Exploring a nanobody interface with Rpo4

Our target was Rpo4, a subunit of DNA-directed RNA polymerase from a Candidatus Aenigmatarchaeota archaeon. The site was a largely helical surface that also took in connecting loops and the end of the chain.

Target sequence: MEIINEQPITFAEAKEIMEKRSKKSRNLAYEQNNALEHLSKFTKLSAKDVLKLKEELSKIQKLKAEHIVQICNLLPTTKDELRAILYKDYTLFEDSELNTVLEAVKKFL

Starting nanobody: QVQLQESGGGLVQAGGSLRLSCAASGSSIESYIMGWYRQAPGKQRELVAHSRGERLKNYADSVKGRFTISRDNAKNTVYLQMNSLKPEDTAVYYCNAIRLFLGRPAPQYWGQGTQVTVSS

Numbering runs sequentially along each chain, not by an antibody scheme, and every substitution was made in the binder. All structures and binding effects came from computation, not measurement.

1. We begin in CDR2, with E54R and N58Y. Glu54 made a backbone-to-backbone hydrogen bond with target Leu109, while Asn58 hydrogen-bonded to target His38 and touched Phe42. Introduced into the starting design, the pair produced essentially no net change in predicted binding, so the start remained the current lead. The pose shifted, and Tyr58 lay against target His38 and Phe42. Arg54 kept the backbone bond, which needs no particular side chain.

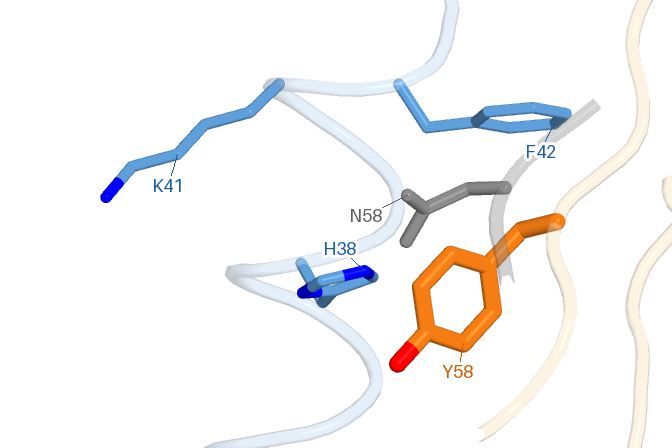
N58Y beside target His38, Lys41 and Phe42, with the old side chain gray, the new one orange and target residues blue. Throughout, dashed lines are the polar contacts of just the one model drawn; only those that persist from model to model count as bonds in the text.

2. Next came R55Y and R99L. Arg55 formed a salt bridge with target Asp49 and touched Leu109; Arg99, in CDR3, had no steady partner. Predicted binding went down, and the variant could not be placed reliably. Tyrosine cannot form that salt bridge, which may have contributed.

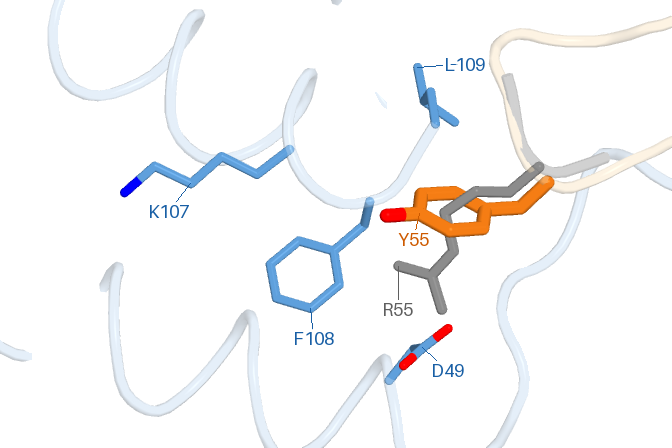
R55Y overlaid on the earlier pose, near target Asp49, Phe108 and Leu109.

3. R55I and F101Y changed the same arginine together with CDR3's Phe101, which rested on target Asp80 and Glu81. Under this variant, the modelled interaction was disfavoured, with no dependable pose. Losing the positive charge, or adding a hydroxyl near the acidic pair, could have been responsible.

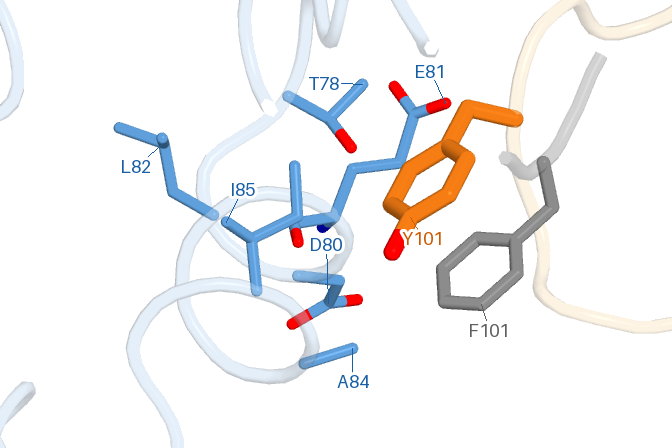
F101Y overlaid on the earlier pose, near target Asp80 and Glu81.

4. L56F and N58D replaced Leu56, which touched target Phe42 and Leu109, and Asn58, the partner of target His38. Together they produced a loss in predicted binding and left the pose uncertain. Perhaps the ring was too bulky, or the aspartate's charge was costly to shield from water.

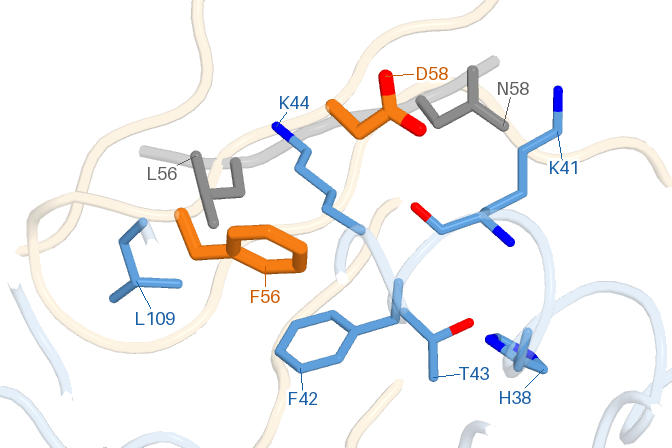
L56F and N58D near target His38, Phe42 and Leu109.

5. Now consider E54R with L56R. Both old residues contacted target Leu109, and Leu56 also touched target Phe42. Predicted binding went up, and this became the current lead. Arg54 kept its backbone bond, while Arg56 retained the packing and added a hydrogen bond to the backbone of target Lys44. Elsewhere, binder Glu30 gained a salt bridge to target Lys106, though binder Ile33 and Asn58 lost some packing. Arginine plausibly suited position 56 because its stem packs while its tip donates hydrogen bonds, but neither substitution was tested alone.

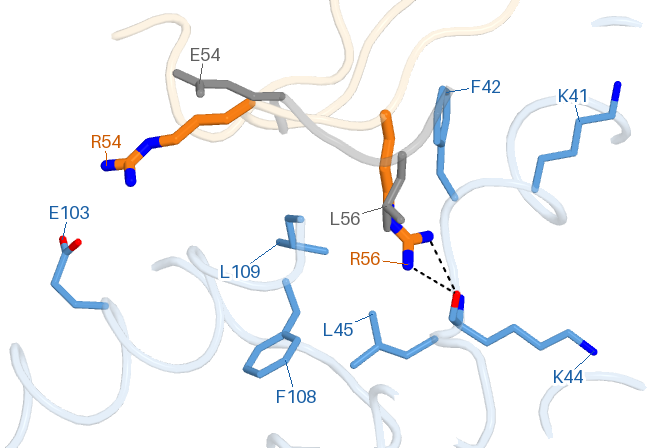
L56R and E54R near target Phe42, Lys44 and Leu109.

6. H50L and F101N removed two rings: His50 lay against target His38 and Phe42, and Phe101 against target Asp80 and Glu81. The interaction was predicted to be strongly disfavoured. No reliable pose emerged, possibly because flat packing surfaces had been lost.

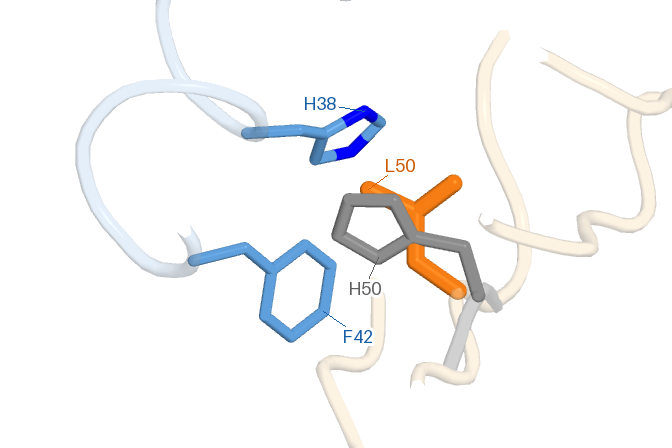
H50L overlaid on the earlier pose, beside target His38 and Phe42.

7. R52F and R55T exchanged two CDR2 arginines. Arg52 hydrogen-bonded to the target backbone at Phe42 and Leu75; Arg55 did so at Phe108, besides pairing with target Asp49. Introduced into the current lead, they produced a loss in computed binding. The pose was unresolved, but neither replacement offers arginine's charge or far-reaching hydrogen-bond donors, which probably mattered.

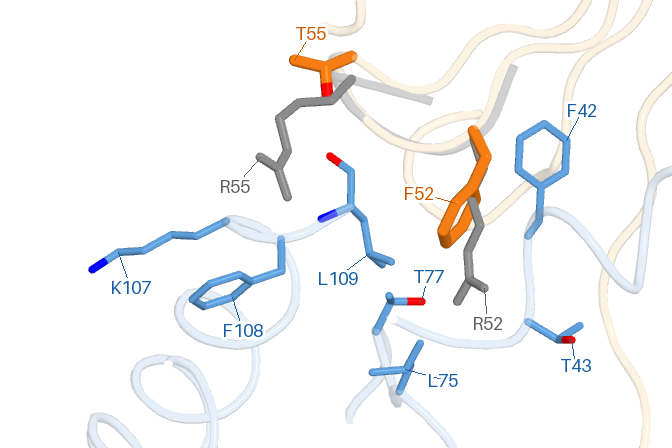
R52F and R55T overlaid on the earlier pose, near target Phe42, Leu75 and Phe108.

8. S31T and F101M altered CDR1's Ser31, which grazed target Thr77 and Thr78, and the ring resting on target Asp80 and Glu81. Predicted binding went down sharply, without a trustworthy pose. Flexible methionine may have been a poor stand-in for a ring, although the threonine could also have hurt.

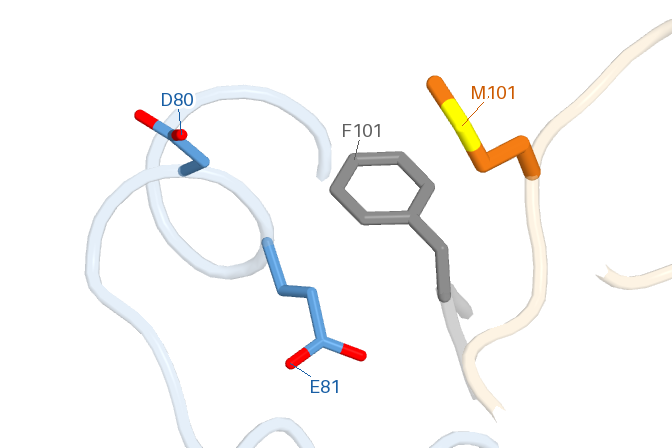
F101M overlaid on the earlier pose, beside target Asp80 and Glu81.

9. Then came N58D and P105K. Asn58 now only brushed target Lys41 and Phe42, while Pro105 sat against target Leu39. Under this variant, the modelled interaction was heavily disfavoured and its geometry unclear. Losing proline may have loosened CDR3, though both variants containing N58D fared poorly.

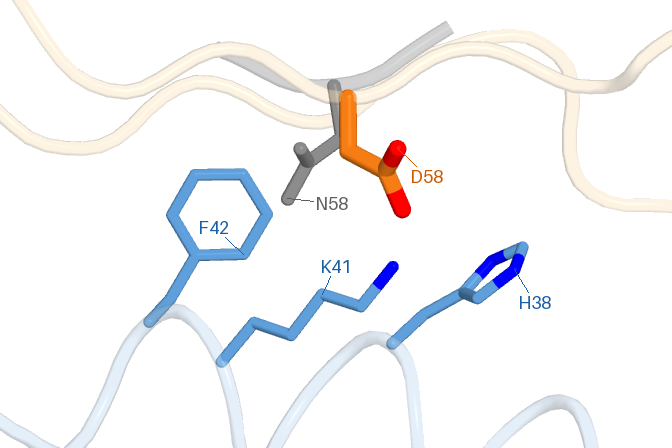
N58D near target His38, Lys41 and Phe42.

10. G53L and R56L put leucines in place of Gly53, which skimmed target Leu109, and Arg56, which bonded to the backbone of target Lys44. They produced a large loss in predicted binding, with no settled pose. Leucine cannot make that side-chain bond, and replacing glycine may have strained the loop.

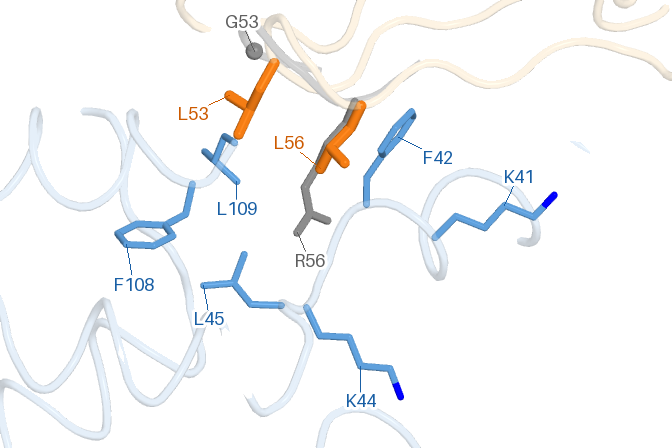
R56L and G53L overlaid on the earlier pose, near target Phe42, Lys44 and Leu109.

11. Take R55K and L102Y. Arg55 engaged target Asp49, Phe108 and Leu109, and Leu102 nestled among target Leu74, Glu81 and Ile85. Computed binding fell steeply, and new contacts could not be assigned. Tyrosine may have crowded the leucine's niche, or lysine's charge alone may not have replaced arginine's hydrogen bonding.

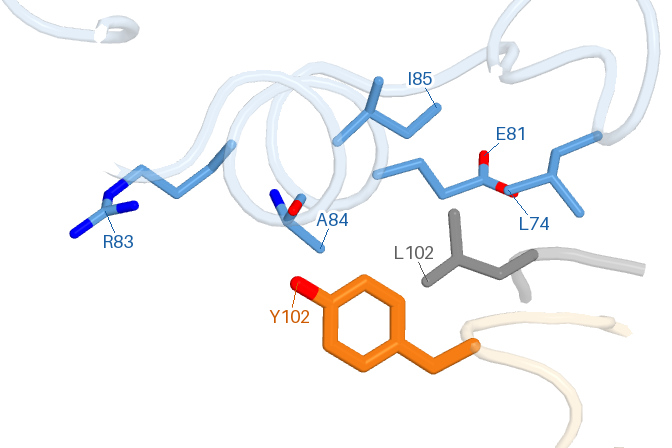
L102Y overlaid on the earlier pose, among target Leu74, Glu81 and Ile85.

12. R55S and F101S shortened the side chains that met target Asp49 and the Asp80–Glu81 pair, respectively. The predicted interaction was strongly disfavoured, and no clear pose remained. Serine was probably too short to maintain either contact.

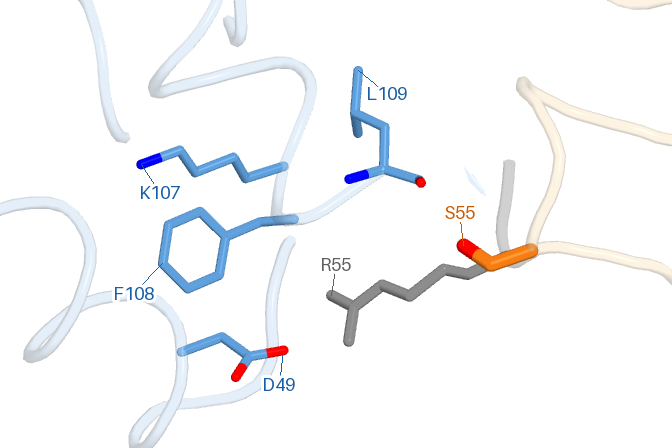
R55S overlaid on the earlier pose, near target Asp49, Phe108 and Leu109.

13. S31N and P107E changed Ser31, lightly touching target Thr77 and Thr78, and CDR3's Pro107, which had no steady contact. Introduced into the current lead, they produced a large gain in predicted binding, and both were carried forward. Asn31 hydrogen-bonded to target Thr77, plausibly through its longer reach. Binder Tyr37 gained packing against target Ala35, and binder Arg45 and Arg56 gained hydrogen bonds to target Asn34 and Phe42, respectively. Glu107 found no steady partner, so its contacts did not explain any part it played.

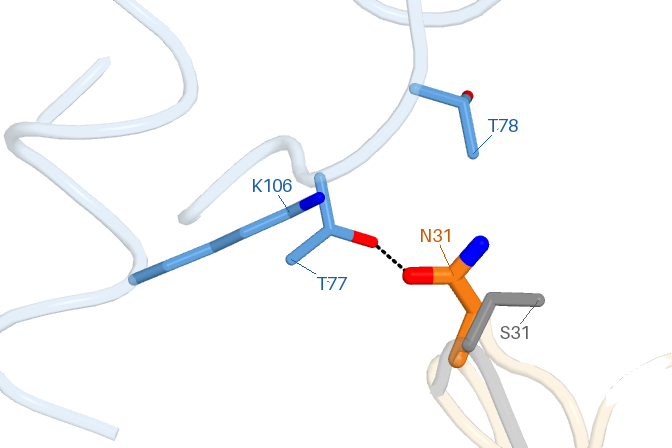
S31N near target Thr77, Thr78 and Lys106.

14. N31G and R52L replaced Asn31, bonded to target Thr77, and Arg52, bonded to the target backbone at Phe42 and Leu75. Predicted binding went far down, leaving the placement uncertain. A likely reason was that neither new residue can form side-chain hydrogen bonds.

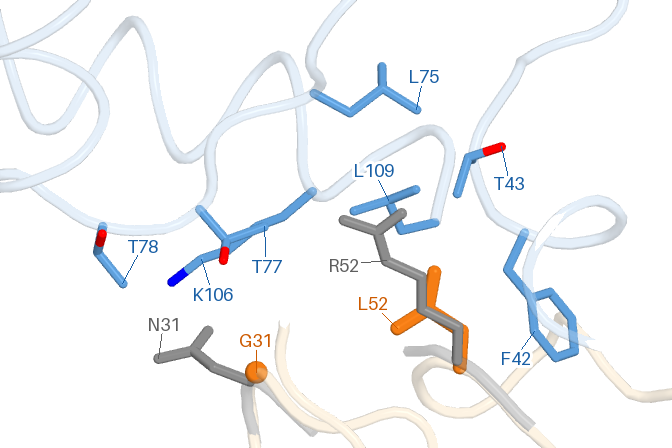
R52L and N31G overlaid on the earlier pose, near target Phe42, Leu75 and Thr77.

15. S51Y and N58R enlarged Ser51, which grazed target Phe42, and Asn58, now against target Lys41. Under this variant, the computed interaction was greatly disfavoured. Tyr51 still scarcely reached target Phe42, while Arg58 brought positive charge close to target Lys41, suggesting repulsion. Despite some new packing, binder Glu30, Asn31 and Arg52 lost their bonds to target Lys106, Thr77 and Phe42, respectively.

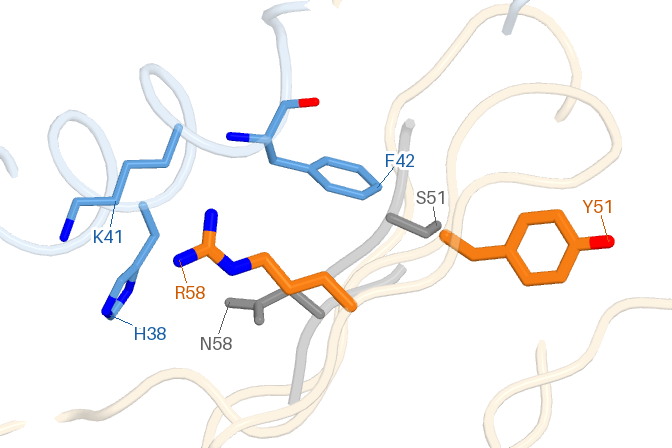
N58R and S51Y near target His38, Lys41 and Phe42.

16. N31I and L102F changed the partner of target Thr77 and the leucine lying among target Leu74, Glu81, Ala84 and Ile85. They produced a large loss in modelled binding, with no convincing pose. Isoleucine lacks the hydrogen-bonding amide, and phenylalanine, like tyrosine earlier, may have fitted poorly.

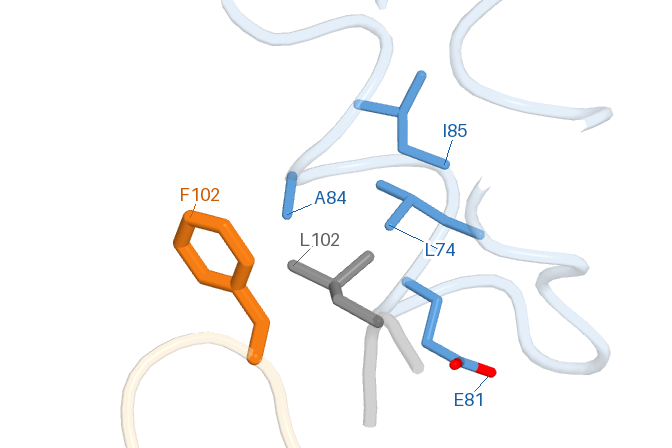
L102F overlaid on the earlier pose, among target Leu74, Glu81, Ala84 and Ile85.

17. E30D and F101L trimmed Glu30, salt-bridged to target Lys106, and Phe101, still on target Asp80 and Glu81. Predicted binding dropped sharply, and the pose was doubtful. Aspartate may have fallen short of the lysine, or leucine may have covered less surface than the ring.

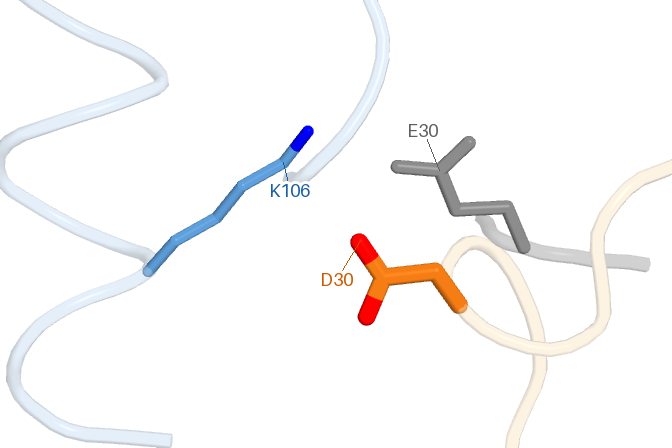
E30D beside target Lys106.

The best design overall came from trial 13. It carried S31N, E54R, L56R and P107E, had a confidently modelled interface, and was predicted to bind far better than the start.

Final nanobody: QVQLQESGGGLVQAGGSLRLSCAASGSSIENYIMGWYRQAPGKQRELVAHSRGRRRKNYADSVKGRFTISRDNAKNTVYLQMNSLKPEDTAVYYCNAIRLFLGRPAEQYWGQGTQVTVSS

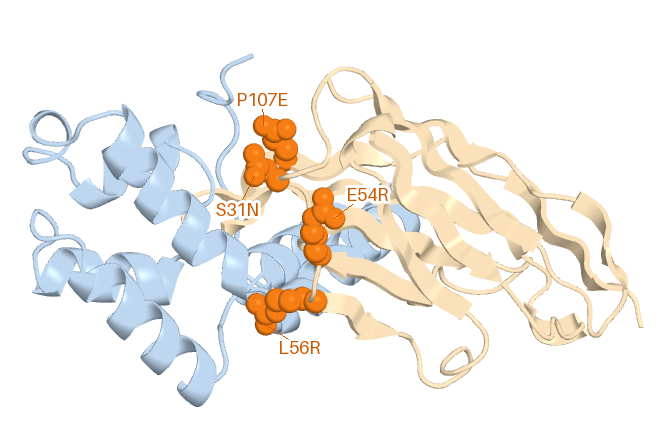
The final complex, with the target pale blue, the binder pale orange and side chains differing from the start as orange spheres.

So what did this target want? Substitutions came in pairs, so each preference is an inference. In CDR2, the predictions favoured arginines at 52, 55 and 56, which packed around target Phe42 and Leu109 while donating hydrogen bonds to the target backbone. Arg55's salt bridge was absent from the final model, suggesting that its value went beyond charge. In CDR1, they favoured a long acidic side chain at 30 for target Lys106 and an amide at 31 for target Thr77.

In CDR3, they favoured phenylalanine at 101 over target Asp80 and Glu81, leucine at 102 against target Leu74 and Ile85, and proline at 105 against target Leu36 and Leu39. Binder His50 and framework residues, including Tyr37 and Arg45, added contacts along the target's stretch from Tyr30 to Phe42. The predictions argued against variants that removed those arginines, replaced the rings at 50 or 101, put aromatics at 102, or placed either charge at 58.